The target was a type II toxin-antitoxin system RelE/ParE family toxin from Bacteroidota.

Target sequence: MLYQVVWDIKAKESLRAIYLYIKEASPSAAIMVRKEILNLTASLQKMPERFSTETYLKGSNKEFRSVSLWSYKIIYRIHEQKVRILDIIHTKRNTALIEKLDF

Starting nanobody, numbered sequentially along the chain: QVQLQESGGGLVQPGGSLRLSCTASESSLIIVEMGWYRQISGKERELVARIGFDLSKTDYSDSVKGRFTITRDNTKNTVYLQMNSLKRGDTAVYYCNAFAISYPRRLSIWGQGTQVTVSS

Structure prediction before any mutation:
Amino acid sequence: MLYQVVWDIKAKESLRAIYLYIKEASPSAAIMVRKEILNLTASLQKMPERFSTETYLKGSNKEFRSVSLWSYKIIYRIHEQKVRILDIIHTKRNTALIEKLDF
Amino acid sequence: QVQLQESGGGLVQPGGSLRLSCTASESSLIIVEMGWYRQISGKERELVARIGFDLSKTDYSDSVKGRFTITRDNTKNTVYLQMNSLKRGDTAVYYCNAFAISYPRRLSIWGQGTQVTVSS
Repeated sequence: MLYQVVWDIKAKESLRAIYLYIKEASPSAAIMVRKEILNLTASLQKMPERFSTETYLKGSNKEFRSVSLWSYKIIYRIHEQKVRILDIIHTKRNTALIEKLDF
Repeated sequence: QVQLQESGGGLVQPGGSLRLSCTASESSLIIVEMGWYRQISGKERELVARIGFDLSKTDYSDSVKGRFTITRDNTKNTVYLQMNSLKRGDTAVYYCNAFAISYPRRLSIWGQGTQVTVSS
């Protein structure tokens, strides 16, 4: 079964911020990083359950999942036939930021 | 936790050659630039050569142009310095440097240095 991969506005903003920051020092590295993030997230159309679950947000029963690429963590959820890319965060951010996500 | 491992220094006669190598220990880093700096005794650390993630983007100090060649293997996070036609004035401690970016963080990482001595 193939899932439809869709991006929330916050995740698009995070990817753009990552891209622009790296581009200041290396346009070619920025292009490569964006490409690999897009490839990994597109791969979630198949077997999106293969990656780890995250702690549920306060007051939510939704199950969130993550996958890491370099020092980034891509946060997503599976709902019906869709995979929603919710955010991209740095792996050393404290867990309080993850707990504050309102989806 | 990120360390740079330098190797390849030593003693060589004028006109000789050495090859330095430097590897970053952390595979999760996005290293956008690597390079070599040197410190001649009694002087400030100075650029020798640097190379970008785009391997065609190189920069050399005037004192080493035509004699030294920097190369980089992005898959191994390793930079090399081929030093030819060495002169006594090239005697220094050579330091590897890596500049890594992972939004929102920037890291500048230095090796411990390797001695290059050019003497007869």

Every structure and binding outcome here was computed, and none was measured.

With I101F+R105I+R106M, predicted binding weakened greatly. In the starting binder's CDR3, I101 lay against target Y21 and I22, R105 rested on target H90, and R106 hydrogen-bonded to target Y21 and formed a salt bridge with target E24. Methionine could supply neither of those polar interactions, but the mutant had no reliable pose, and the loss could not be assigned to one substitution.

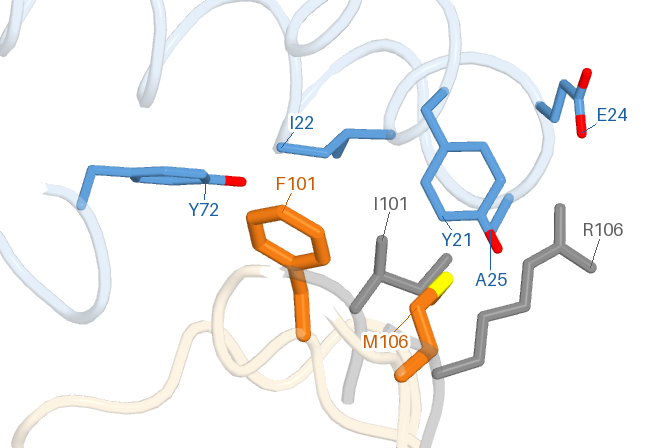
R106M and I101F are overlaid on the earlier pose near target Y21, I22 and E24, with old side chains gray, new ones orange and target residues blue. Throughout, dashed lines are the polar contacts of just the one model drawn; the discussion ignores those that don't recur across predictions.

When I30T was present, the binder's modelled hold loosened sharply. I30, in CDR1, had packed against target V33 and W70, and the mutant could not be placed with confidence. Threonine is smaller and more polar than isoleucine, so it probably suited this hydrophobic patch poorly.

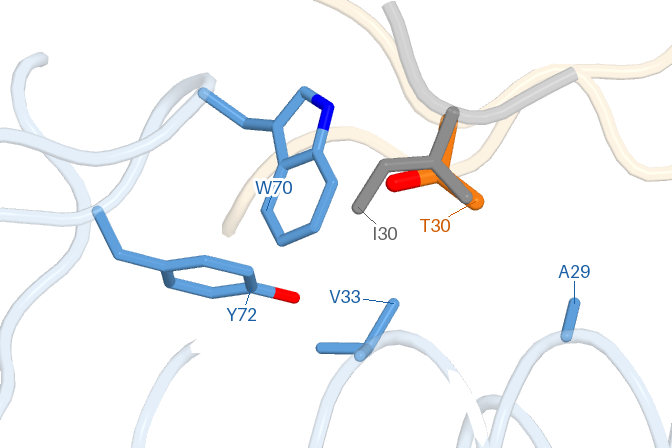
I30T is overlaid on the earlier pose beside target V33, W70 and Y72.

The predicted change in binding for I101L was a decrease. Leucine kept the size and hydrophobicity of isoleucine, yet no dependable pose emerged. The fit against target Y21 and I22 therefore seemed to depend on where the side chain branched.

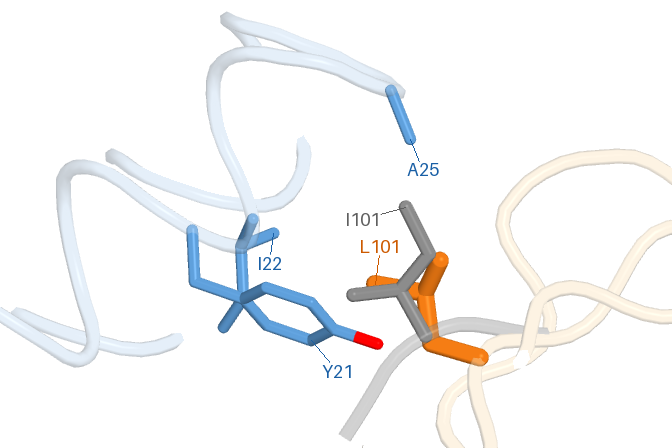
I101L is shown with target Y21, I22 and A25.

The computed affinity of S28T+D54L+F99V trailed far behind that of the starting design. Binder D54 had made a backbone hydrogen bond to target S28, whereas binder S28 only grazed target W70 and S71, and F99 only brushed target A25. Leucine may have disturbed a polar part of CDR2, but the mutant's placement was uncertain and the three effects were inseparable.

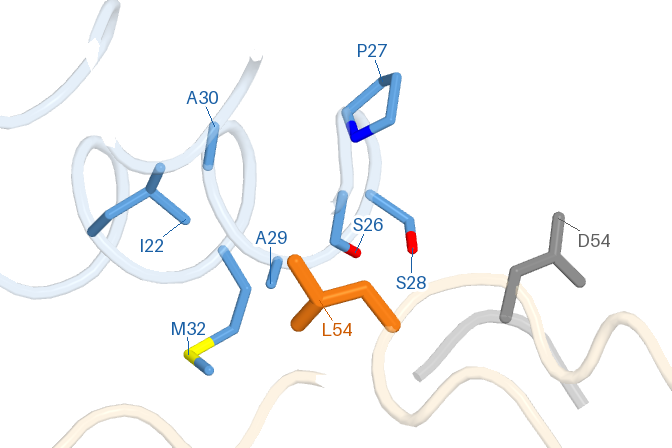
D54L is overlaid on the earlier pose near target S26, S28 and A29.

For Y103R, the prediction pointed to a large loss of affinity. Binder Y103 had covered target A17, I18 and Y21 and made a backbone hydrogen bond to target Y72. No convincing pose remained, plausibly because a flexible, charged side chain was a poor match for that largely nonpolar helix face.

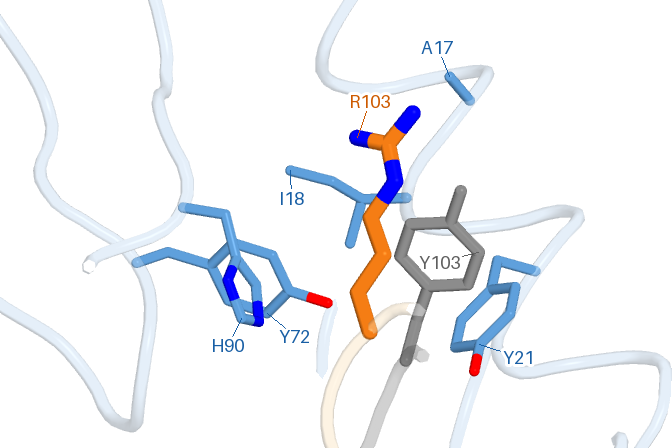
Y103R is shown with target A17, I18, Y21 and Y72.

With F99S+Y103P+P104F, predicted binding weakened. The mutant removed the binder's tyrosine from the same helix face and replaced P104, which had touched target H90 and made a backbone hydrogen bond to target Y21. Moving the proline one place earlier may have reshaped CDR3, although no trustworthy pose was available to confirm this.

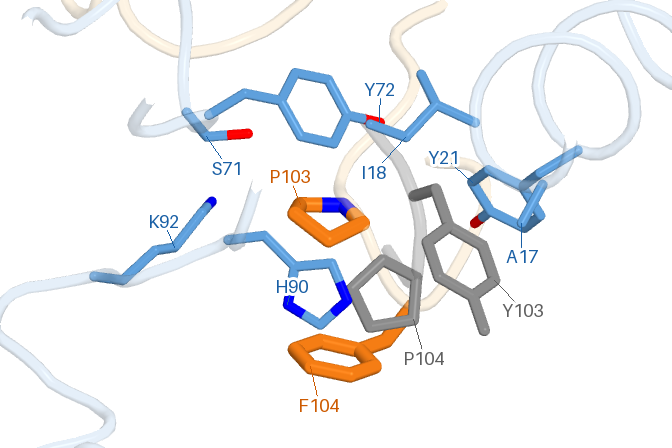
Y103P and P104F are shown with target A17, I18, Y21 and H90.

When S28V+P104L+R106L was introduced, the expected hold on the target became much looser. Leucine at binder position 106 could not reproduce arginine's polar bonds to target Y21 and E24. That was one possible cause, but the other substitutions were not tested separately, and the complex was too uncertain to interpret.

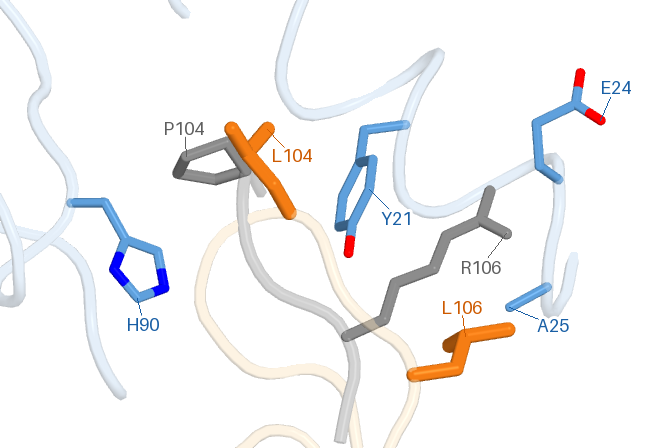
R106L and P104L are shown with target Y21, E24 and H90.

The predicted change in binding for L55P+F99K+S102D was essentially none. Binder D102 kept serine's hydrogen bond to target H90 and added packing there, while neither P55 nor K99 made a lasting contact. Elsewhere, binder Y103 gained packing on target Y72, but D54 lost its bond to target S28 and P104 its contact with target H90. These changes may have cancelled, and the starting nanobody remained the best design so far.

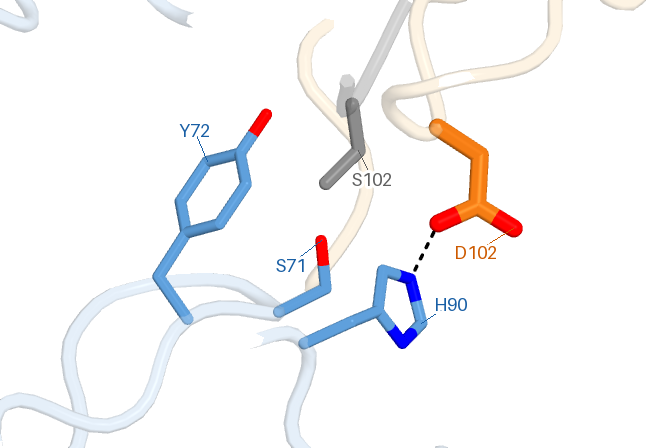
S102D is shown with target S71, Y72 and H90.

The computed affinity of S28Y+F99L+Y103G exceeded that of the best design so far. The binder shifted on the target. Its new Y28 reached target W70 and R93 and formed a backbone-to-backbone hydrogen bond with target S71, while L99 met target F103. Binder G103 gave up the tyrosine's packing and made its backbone bond to target S71 instead of Y72.

Binder V2, V32 and R105 also gained contacts with target I98, A25 and T95, respectively, while S102 lost its bond to target H90. An aromatic anchor in CDR1 and a more flexible CDR3 may together have outweighed the losses. All three substitutions were carried forward.

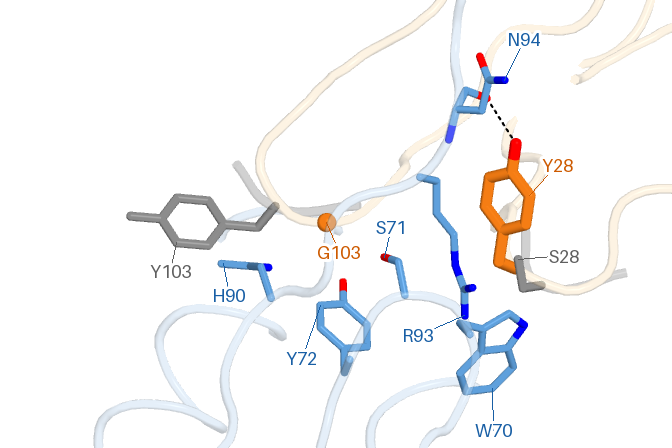
Y103G and S28Y are shown near target W70, S71, Y72 and R93, with the old binder overlaid on the new pose.

For S27A+S102G, the prediction indicated a loss of affinity. Before and after, binder residue 27 only skimmed target W70, as residue 102 did target S71. The losses lay elsewhere: binder V2, Y28 and L99 parted from target I98, R93 and F103, respectively. This suggested an indirect effect on loop positioning.

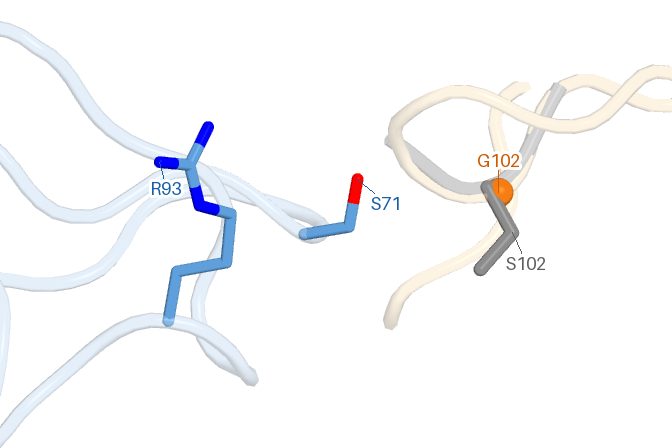
S102G is shown with target S71 and R93.

With R106Y, predicted binding weakened drastically. In the shifted pose, binder R106 had hydrogen-bonded to both the backbone and side chain of target Y21, packed against target Y21, E24 and F103, and formed salt bridges with target E24 and D102. Tyrosine lacks arginine's positive charge and multiple hydrogen-bond donors, which probably explained why the mutant found no well-defined position.

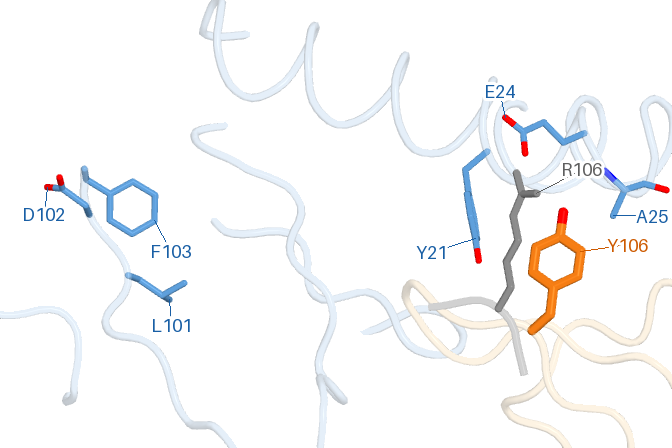
R106Y is shown with target Y21, E24, D102 and F103.

When F53R+I109L was present, the modelled grip loosened. Binder F53 had lain across target S28, A29 and M32, whereas arginine reached only the last two. Binder D54 also lost its bond to target S28, and R105 its packing on target T95. Residue 109 made no consistent contact in either form, so replacing a nonpolar ring with a charge was the likelier cause, though it was not isolated.

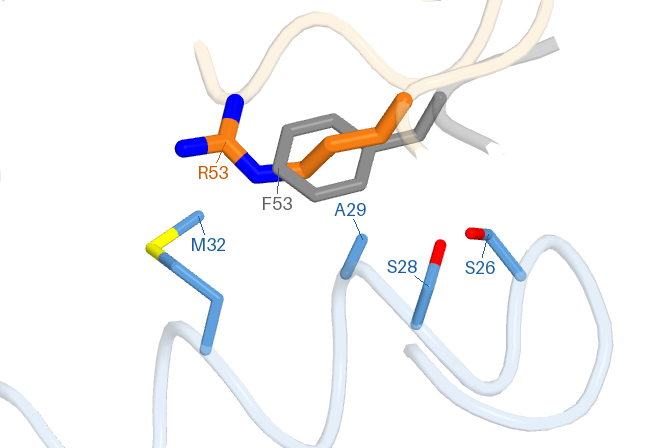
F53R is shown with target S28, A29 and M32.

The predicted change in binding for S102Y+R105S was an increase. Binder Y102 packed against target S71, which serine had scarcely reached. S105 surrendered arginine's contacts with target T95 and K100 and only brushed target Y21, and binder Y28 lost its packing on target R93. The broad ring may have repaid these losses, or the smaller neighbor may have eased the loop's fit. Both substitutions were kept.

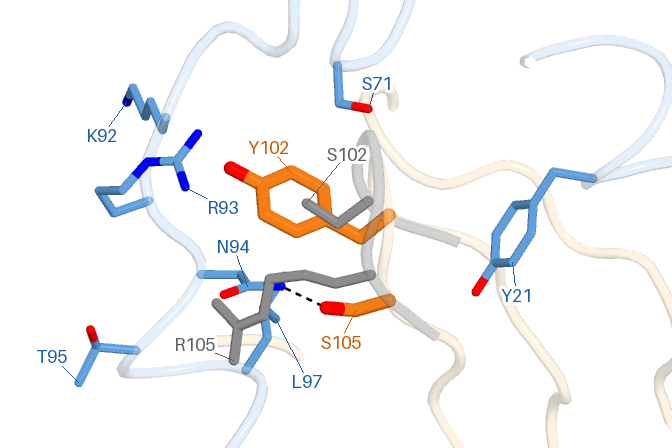
S102Y and R105S are shown with target Y21, S71, R93 and T95.

The computed affinity of S27V+S108N fell short of that of the best design so far. Binder residue 27 still only grazed target W70, and residue 108 exchanged a faint contact with target L101 for one with target F103. The contacts did not explain the loss.

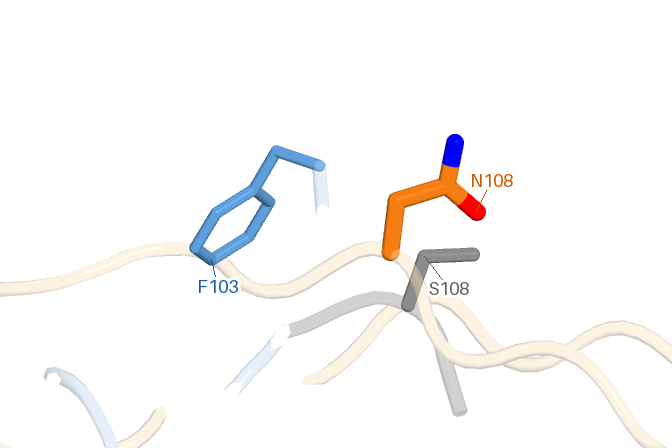
S108N is shown beside target F103.

For P104Y, the prediction pointed to a gain in affinity. Binder Y104 retained the backbone bond to target Y21 and the contact with target H90, and added packing on target A17, I18 and Y21. It thus refilled the patch once covered by binder Y103, probably the main benefit. Binder Y102 also gained packing on target H90 and G103 a backbone bond to target Y72, although V32 left target A25.

The substitution was kept. Phenylalanine and leucine at 104 had appeared in poorer mutants, but alongside other substitutions and without G103, so a large side chain here may have needed that flexible neighbor.

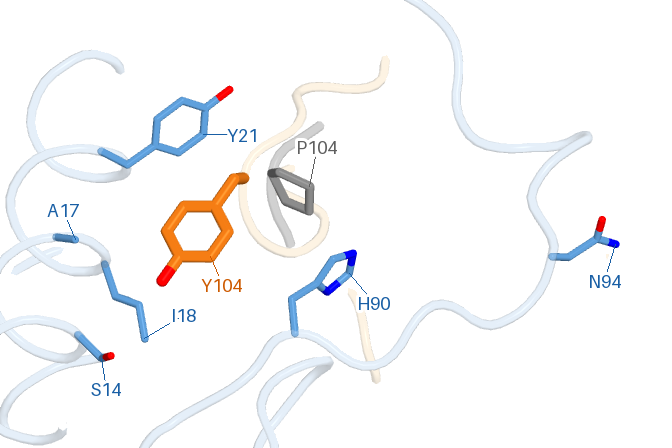
P104Y is shown with target A17, I18, Y21 and H90.

With L29S+Y102L+R106S, predicted binding weakened severely. Binder Y102 had nestled among target S71, H90, K92 and I98 and hydrogen-bonded to the backbone of target R93. R106 had held target Y21, while L29 had only marginal contact with target W70. Leucine lacked tyrosine's ring and hydroxyl, and serine lacked arginine's reach, but with no reliable pose the blame could not be divided.

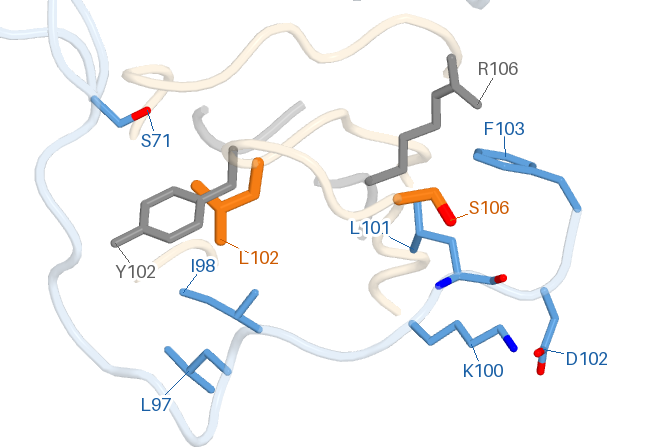
R106S and Y102L are overlaid on the earlier pose near target S71, I98, D102 and F103.

The best design overall carried S28Y+F99L+S102Y+Y103G+P104Y+R105S. Its interface was modelled with confidence, and it was predicted to bind far better than the starting nanobody.

Final sequence: QVQLQESGGGLVQPGGSLRLSCTASESYLIIVEMGWYRQISGKERELVARIGFDLSKTDYSDSVKGRFTITRDNTKNTVYLQMNSLKRGDTAVYYCNALAIYGYSRLSIWGQGTQVTVSS

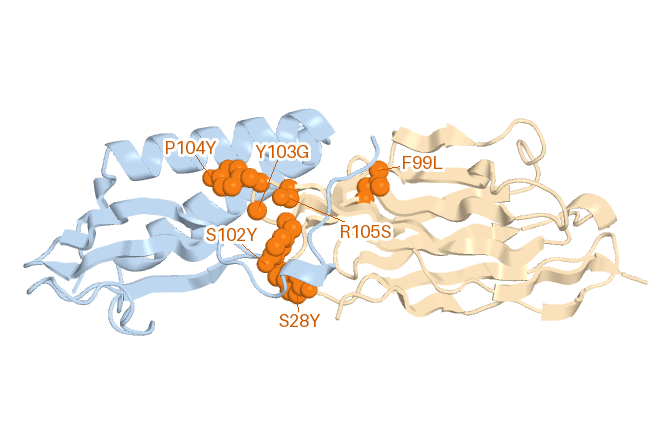
The final complex is shown with the target pale blue, the binder pale orange and the side chains that differ from the start as orange spheres.

Taken together, the predictions favored aromatic and branched hydrophobic side chains supported by backbone hydrogen bonds. In CDR1, they favored Y28 against target W70, S71 and R93, and I30 against target V33, W70 and Y72. In CDR2, F53 covered target S28, A29 and M32, with D54 bonded to target S28. In CDR3, the preferred arrangement placed I101 on target Y21 and I22, Y102 between target S71 and the H90 loop, a compact G103 along target S71 and Y72, and Y104 on target A17, I18 and Y21. Binder R106 supplied a long hydrogen-bond donor for target Y21. Of the retained substitutions, only P104Y was tested alone.

The predictions argued against a small polar residue at binder position 30, altered branching at 101, and arginine at 103 or, less certainly, at 53. They also favored leaving R106 in place, since every mutant that replaced it was expected to bind far more weakly.